# Shaping an antibody interface on a crAss001_48 related protein

A lone tryptophan stands among charged residues on a helical face of the target, a crAss001_48 related protein from *Levilactobacillus namurensis*. The binder is an antibody Fv. All structures and binding effects here come from computation, not measurement.

Target: MIDDIETVYWDLRKEREDVYTKRNDLVTFLMNHGDEVSPDQQSYMHQQASAMNAYVNALTGRIEDLENQL

Starting design: VH: EVQLVESGGDLVKPGGSLKLSCAASGFDFSDSIMSWVRQTPDKRLEWVATILPYRGKAYYPDTVKGRFTISRDNAKNTLYLQMSSLKSEDTAMYYCTRDYGYTGDNYPETDYWGQGTSVTVSS VL: NIMMTQSPSSLAVSAGEKVTMNCKSSQSLYDSKYKRNYLAWYQQKPGQSPKLLIYWASNRASGVPDRFTGSGSGTDFTLTISSVQTEDLAVYYCHQQLSLKTSTFGGGTKLEIK

Predicted starting complex, target first:
């Protein structure tokens, strides 16, 4: 069952905002407190931040496409 | 560094028309949801219109639907509000706004409001 | 339509006192997926445009002093100023935008400093 397009559009904007905020918090933590966790955690946290950037980019494309259908 | 500058407010008679403009700078206007909000003489704030960034889908409360049209020119970083069939209750300070949150470049956490442009509808 | 009701409509306090003002929405503003309330507080000083103070019910906007605290969830929200300063003379508005079709401000609470 597909939600109406307006609901999906707004939800995707919320999702992008959420992921972007968390990505920024993660990067800030690494800058200020990265030496407080293990080297493996640091490495995976950097990978996590990179994945969040890619997710934000994909969500942006979906948001632009869905607006065309409103 | 972010600026929103409204213009075009005037004294008009009931039934008249007026077009407001808002010049935007310092942020990614083309990825931003933009709105008009008005403040009536009794200091109440009332949402007037919202426009989406990419295809210009617009939303209005029933109080202005059919009389007001929000539009945008992303190439000029400019937001517009075309008002017609003006009534005395449309008398207000009109603000151009951008919501807080994700903007496509990095930035969060503050909204932006212009200084407002004054519209008076009086015979 | 989501109605927003603020109380009190006005109050006056001395500098240094604690102030609490309330905002009630006719529908829940809580999103359980993101664990956020889509409620904001705005400050409008005399002769100025409104300025964001609090977003997501409890997050201070950039540059907002920590004496301003937002709290509450669902339908009931509170703005608290722990030690009022003379520059806090303003009207305070709560605001919701739960969907693209609705954006509603409360009627405002006017704060005066004795």
């Amino acid at each position: 069952m597909i939600d109406d397009i307006e609901t999906v559009y707004w939800d995707l904007r919320k999702e992008r905002e959420d992921v972007y905020t968390k990505r920024n918090d993660l990067v800030t933590f690494l800058m200020n407190h990265g030496d407080e966790v293990s080297p493996d955690q640091q490495s995976y946290m950097h990978q996590q931040a990179s994945a969040m950037n890619a997710y934000v980019n994909a969500l942006t494309g979906r948001i632009e496409d869905l607006e065309n259908q409103l | 560094e972010v600026q929103l500058v409204e213009s075009g407010g005037d004294l008009v008679k009931p039934g008249g028309s007026l077009k407001l403009s808002c010049a935007a700078s310092g942020f990614d206007f083309s990825d931003s949801i933009m709105s008009w909000v008005r403040q009536t003489p009794d200091k109440r704030l009332e949402w007037v219109a919202t426009i989406l960034p990419y295809r210009g889908k617009a939303y209005y409360p029933d109080t202005v639907k059919g009389r007001f049209t929000i539009s945008r020119d992303n190439a000029k970083n400019t937001l517009y509000l075309q008002m017609s069939s003006l009534k005395s209750e449309d008398t207000a300070m009109y603000y151009c706004t951008r919501d807080y949150g994700y903007t496509g470049d990095n930035y969060p956490e503050t909204d932006y409001w212009g200084q407002g442009t004054s519209v008076t509808v009086s015979s | 339509n989501i109605m927003m009701t603020q109380s009190p409509s006005s109050l006056a306090v001395s500098a240094g006192e604690k102030v609490t003002m309330n905002c009630k929405s006719s529908q829940s503003l809580y999103d359980s997926k993101y664990k956020r309330n889509y409620l904001a507080w705005y400050q409008q000083k005399p002769g100025q445009s409104p300025k964001l103070l609090i977003y997501w019910a409890s997050n201070r906007a950039s540059g907002v002093p920590d004496r301003f605290t937002g709290s509450g969830s669902g339908t009931d929200f509170t703005l608290t100023i722990s030690s009022v300063q003379t520059e806090d003379l303003a009207v305070y508005y709560c605001h919701q935008q739960l969907s693209l079709k609705t954006s509603t401000f409360g009627g405002g609470t006017k704060l005066e400093i004795k």

Binder residues are marked HC (heavy chain) or LC (light chain) and numbered sequentially along each chain; unmarked residues belong to the target. Each step edits the template, the best design so far.

## 1. HC I33→L

HC I33, in CDR-H1, packs against R13. The variant is predicted to bind more tightly than the starting design and becomes the template. Leucine keeps the same contact; its different branching may fit the arginine's aliphatic stem better.

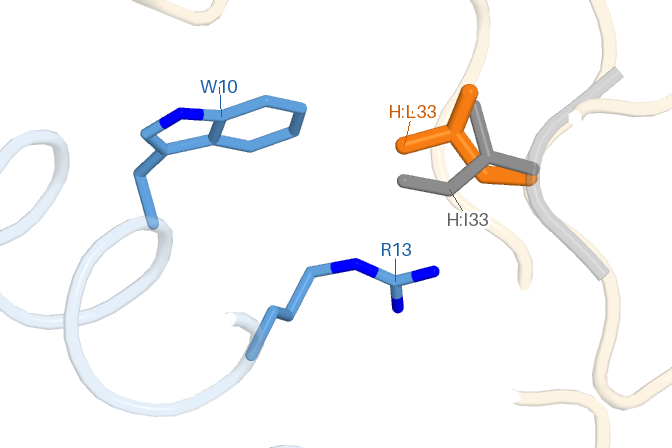
HC I33→L near W10 and R13, with the old side chain gray, the new one orange and target residues blue. In every panel, a dashed line is a polar contact in that particular model; the discussion ignores those that don't recur across predictions.

## 2. HC Y102→F

HC Y102, in CDR-H3, rests on R16, Y20 and V56. The prediction shows essentially no change, and the template stands. Phenylalanine keeps Y20 and trades the other partners for E17, suggesting that the hydroxyl is dispensable.

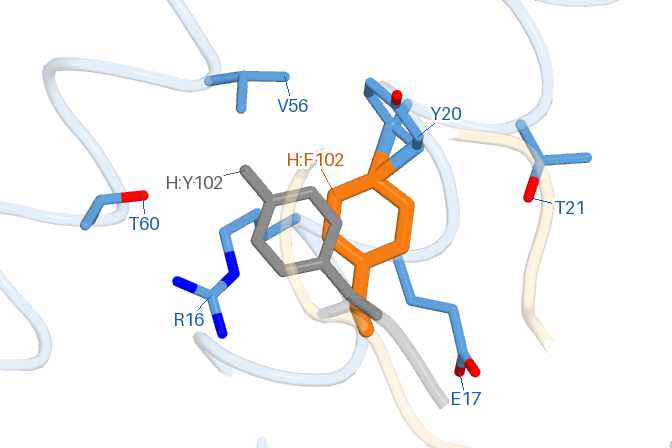
HC Y102→F amid R16, E17, Y20 and V56.

## 3. HC R55→Y + LC Y34→H

HC R55, in CDR-H2, lies against E67 and N68, with a backbone hydrogen bond to E67. LC Y34, in CDR-L1, covers K14, E15 and D18 and hydrogen-bonds to E15. The pair is a probable wash for predicted binding and is not retained. Tyrosine preserves the arginine's contacts and adds E64, while histidine reaches D11 but gives up D18 and the hydrogen bonding. Gains and losses may cancel.

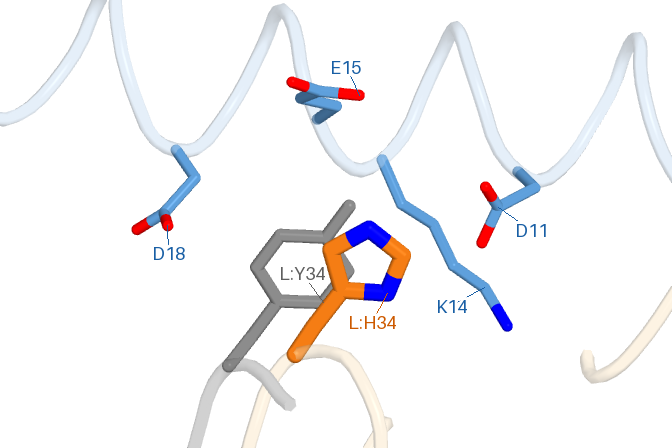
LC Y34→H beside D11, K14, E15 and D18.

## 4. LC Y34→R + LC K101→F

LC Y34 still lies across K14, E15 and D18, and LC K101, in CDR-L3, forms a salt bridge with E6. The computed outcome is a gain in binding, and both edits enter the template.

Arginine keeps the packing and bridges to D11 and E15, while LC K33 switches from E15 to D11. Phenylalanine only grazes E6. A long cation among these carboxylates plausibly outweighs both the lost bridge and the nearby charge of K14, although neither edit is tested alone.

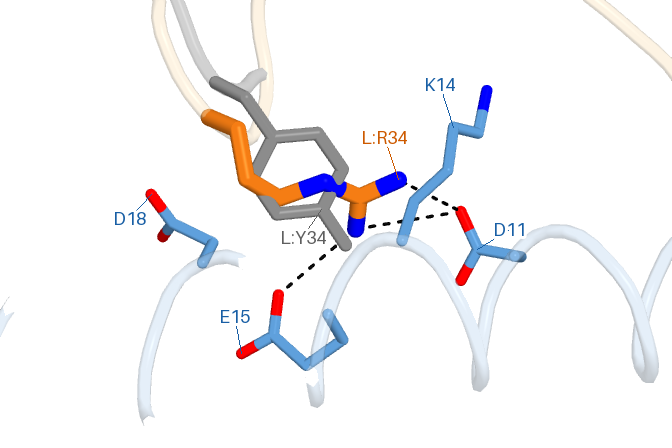
LC Y34→R beside D11, K14, E15 and D18.

## 5. HC Y54→G + LC R36→K + LC L100→R

HC Y54, in CDR-H2, packs on E67 and N68, with a backbone hydrogen bond to E67. LC R36, in CDR-L1, pairs with D18 close to K22, and LC L100, in CDR-L3, touches W10. Together the edits favor binding in the model and are carried forward.

Lysine retains the D18 bridge, and the new arginine keeps W10 while bridging to E17. Glycine gives up most contact, but neighboring HC R55 now bonds backbone to backbone with E67 and reaches Q69. A more flexible loop may settle better on the helix end, though the credit cannot be divided.

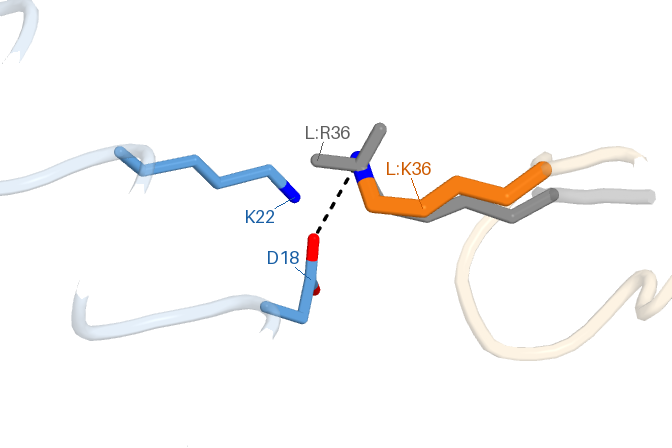
LC R36→K near D18 and K22.

## 6. HC P108→H + LC R100→L

HC P108, in CDR-H3, has no lasting target contact; LC R100 touches W10 and pairs with E17. The variant is expected to bind more tightly than the template and replaces it.

Histidine packs against E17 and hydrogen-bonds to it, while the restored leucine covers Y9 and W10. Salt bridges also appear from HC K57 to E6 and from LC D31 to K14, although the heavy chain loses contact with W10. The pair may divide the work well, with a polar partner for the acid and a hydrophobic one for the rings.

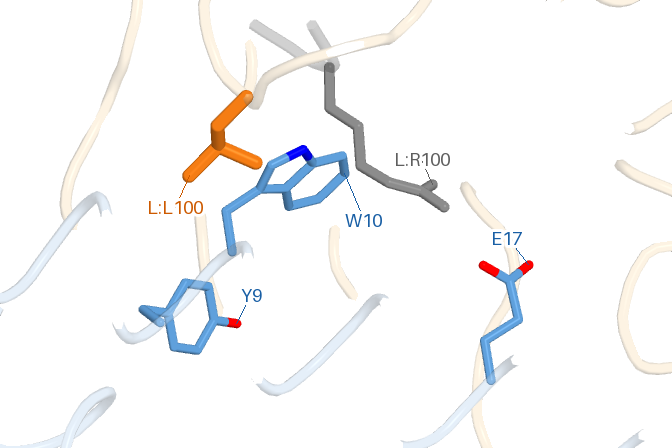
LC R100→L near Y9, W10 and E17.

## 7. HC Y102→W + LC S99→R

HC Y102 sits on R16, Y20 and V56, while LC S99, in CDR-L3, brushes W10. The prediction is a large regression, and the template is kept. The variant cannot be placed reliably on the target. Both side chains grow, so crowding is possible, but no contacts are available to confirm it.

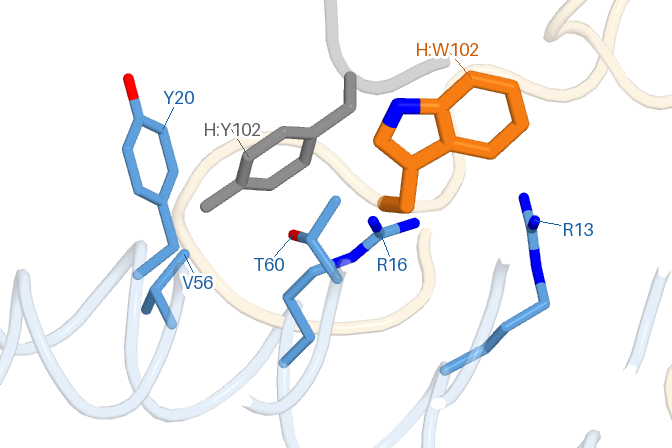
HC Y102→W laid onto the template's pose near R13, R16, Y20 and V56.

## 8. HC R55→L + LC L98→E

HC R55 bonds to the E67 backbone and packs on N68 and Q69. LC L98, in CDR-L3, makes backbone hydrogen bonds with W10 and K14. Severe impairment is probable in the model, and the edits are dropped. No dependable pose emerges; a new carboxylate near this largely acidic face may be unwelcome.

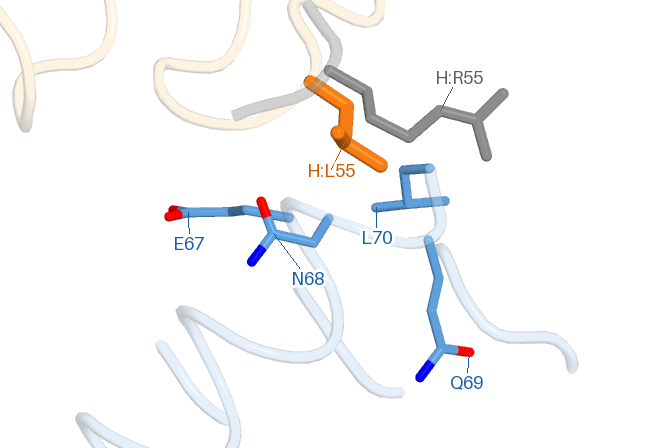
HC R55→L laid onto the template's pose beside E67, N68 and Q69.

## 9. HC L52→K + LC S99→N

HC L52, in CDR-H2, packs on Y9, and LC S99 lightly touches W10. The computed outcome is a large loss of binding, so the template stays. Lysine reaches Y9, W10 and L70, while asparagine makes no steady contact. The hydrogen bonds from HC R55 to E67 and HC H108 to E17 disappear. An unpaired charge among hydrophobic groups may cost more than the added packing returns.

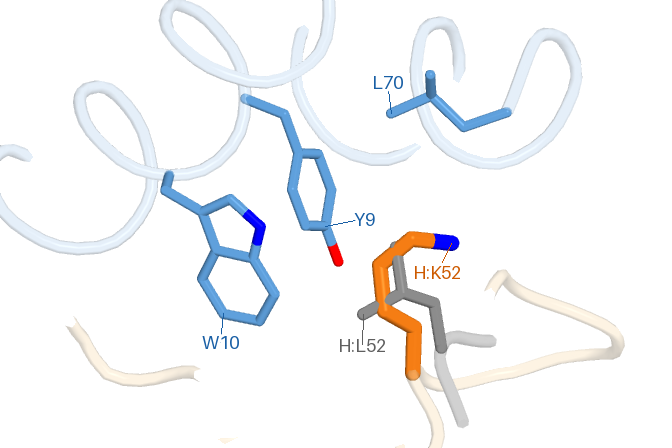
HC L52→K among Y9, W10 and L70.

## 10. HC R55→N + HC Y100→R

HC R55 holds the stretch from E67 to Q69, whereas HC Y100, in CDR-H3, has no stable target contact. The pair strongly disfavors predicted binding and is set aside. With the pose uncertain, contacts offer no explanation, though the tyrosine might support its own loop.

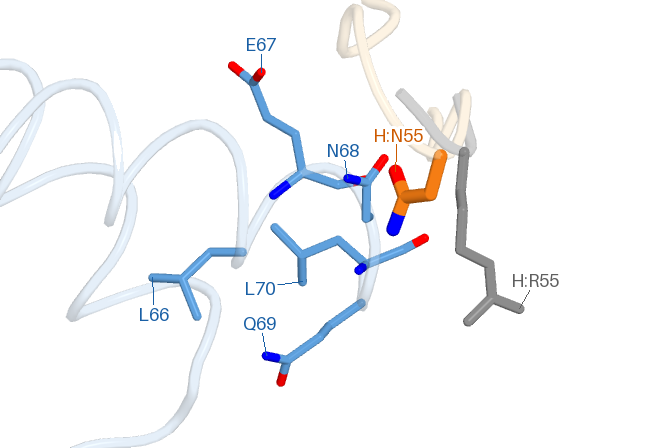
HC R55→N laid onto the template's pose along L66 to L70.

## 11. HC K57→R + HC Y59→K + LC W56→K

In CDR-H2, HC K57 bridges to E6 and touches L70, and HC Y59 hydrogen-bonds to E6. LC W56, in CDR-L2, packs on E17 and T21. The variant is predicted to bind far less tightly and is discarded. Its placement is unresolved, but positive charge may be a poor substitute for broad aromatic surfaces, even beside acids.

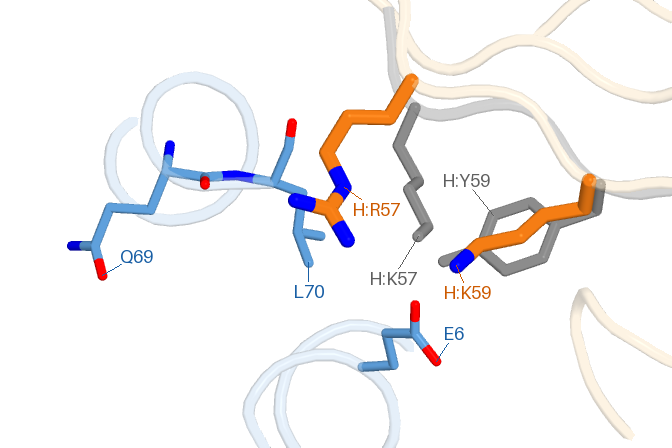
HC K57→R + HC Y59→K laid onto the template's pose near E6, Q69 and L70.

## 12. HC R55→K + HC K57→N + HC Y102→V

These positions engage E67 to Q69, E6 and L70, and the patch around Y20, respectively. The model shows a steep regression, and the template is unchanged. Lysine preserves the arginine's contacts, but asparagine loses the E6 bridge and valine merely skims R16. HC H108 also loses its hydrogen bond to E17. The lost ring and charge pair are the likeliest causes.

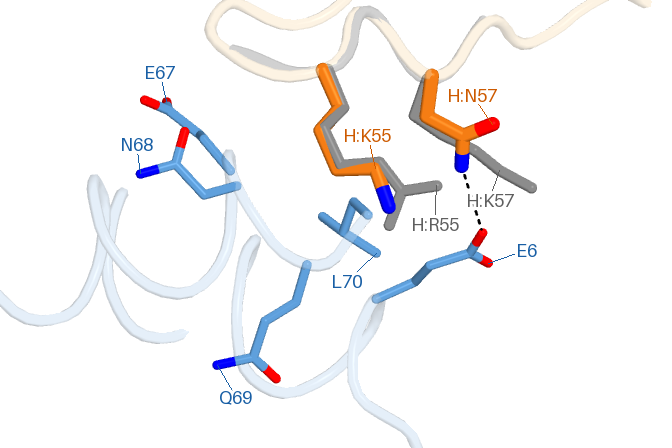
HC R55→K + HC K57→N near E6 and E67 to L70.

## 13. HC Y59→S + LC L100→Y

HC Y59 packs on and hydrogen-bonds to E6, and LC L100 covers Y9 and W10. Predicted binding is probably impaired, though not drastically, and the pair is not kept. Serine scarcely reaches E6, and tyrosine retains only W10. HC H108 leaves E17 and LC D31 loses its bridge to K14, suggesting a wider shift that new heavy-chain packing on W10 does not repay.

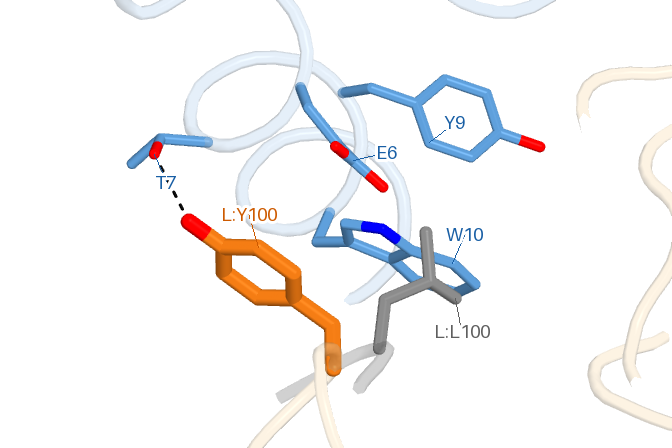
LC L100→Y near E6, Y9 and W10.

## 14. LC D31→P + LC L98→F

LC D31, in CDR-L1, pairs with K14, and LC L98 makes backbone hydrogen bonds with W10 and K14. The expected outcome is a large loss of binding, leaving the template in place. No trustworthy pose is found. Proline removes the charge and may distort the loop, while phenylalanine adds bulk.

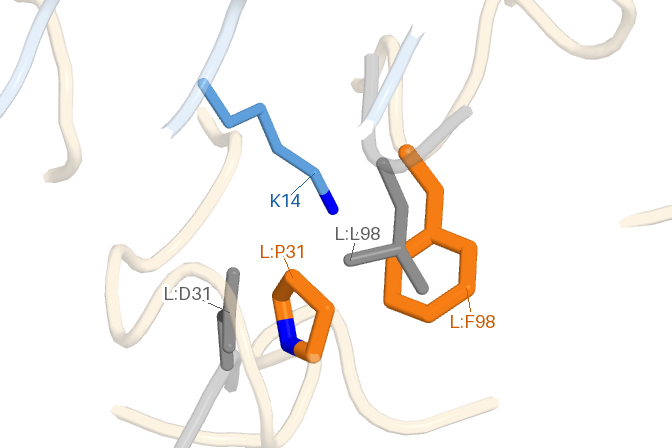
LC L98→F + LC D31→P laid onto the template's pose around K14.

## 15. HC R55→Q + LC Y38→Q

HC R55 lies along the helix end, and LC Y38, in CDR-L1, packs on K14. These edits strongly disfavor binding in the model and are not adopted. The pose is again uncertain. Because tyrosine at HC 55 was tolerated in step 3, losing the ring against K14 is a plausible, unproven cause.

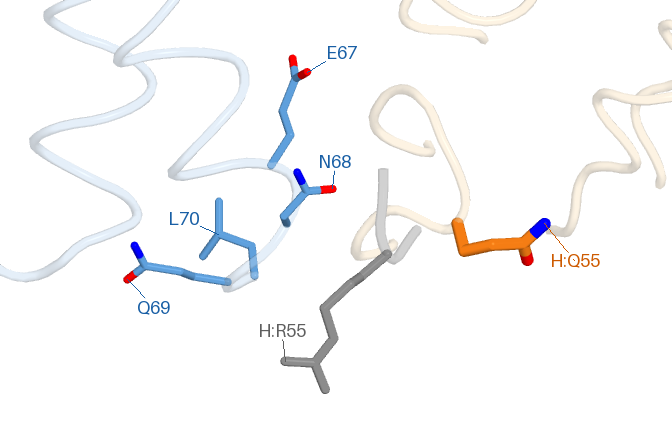
HC R55→Q laid onto the template's pose beside E67 to L70.

## 16. HC L33→M + LC Y38→I + LC L98→G

HC L33 packs on R13, LC Y38 packs on K14, and LC L98 makes its backbone bonds with W10 and K14. The variant is predicted to bind far less tightly, and the template remains. It has no reliable placement; losing the ring and loosening CDR-L3 could both undermine the grip on K14.

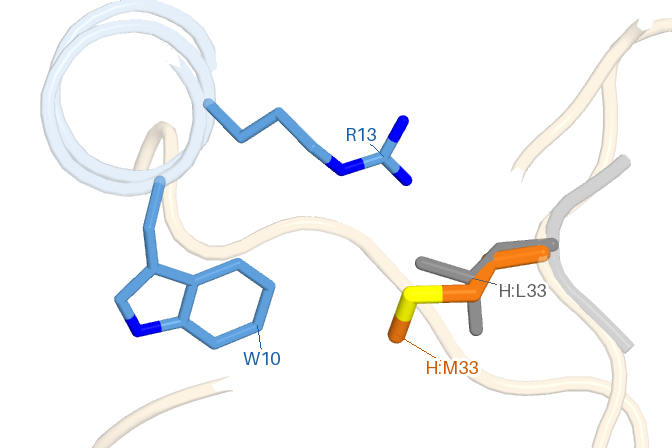
HC L33→M laid onto the template's pose near W10 and R13.

## What the target asks of a binder

The best design is the template from step 6, carrying HC I33→L + HC Y54→G + HC P108→H + LC Y34→R + LC R36→K + LC K101→F. Its interface is modelled with confidence, and it is predicted to bind far better than the start.

Final design: VH: EVQLVESGGDLVKPGGSLKLSCAASGFDFSDSLMSWVRQTPDKRLEWVATILPGRGKAYYPDTVKGRFTISRDNAKNTLYLQMSSLKSEDTAMYYCTRDYGYTGDNYHETDYWGQGTSVTVSS VL: NIMMTQSPSSLAVSAGEKVTMNCKSSQSLYDSKRKKNYLAWYQQKPGQSPKLLIYWASNRASGVPDRFTGSGSGTDFTLTISSVQTEDLAVYYCHQQLSLFTSTFGGGTKLEIK

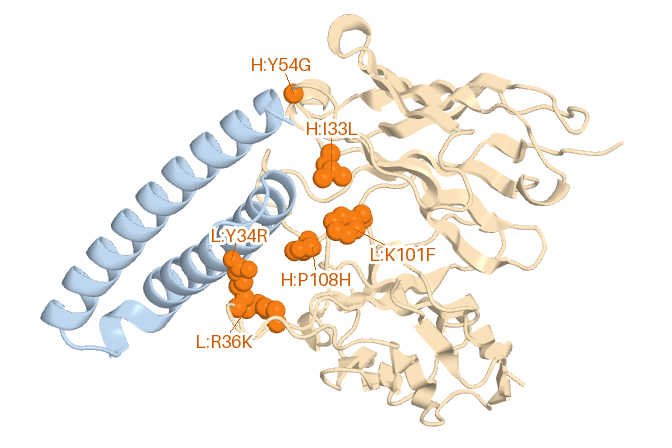
The final complex, with the target pale blue, the binder pale orange and side chains that differ from the start as orange spheres.

The predictions favor leucines at HC 52 and LC 100 against Y9 and W10, and at HC 33 against R13, the only gain traced to a single edit. They favor cations at LC 33, 34 and 36 for D11, E15 and D18, and both LC D31 and LC Y38 around K14. E17 suits HC H108 and LC W56, while E6 suits HC K57 and HC Y59. The Y20 patch accepts tyrosine or phenylalanine at HC 102, and the helix end suits glycine at HC 54 beside HC R55.

The predictions discourage stripping aromatic rings from HC 59, HC 102, LC 38 or LC 56, placing a charge at HC 52, and altering LC L98 or LC S99. Each of these warnings rests on combined edits, so the blame for any one position remains an inference.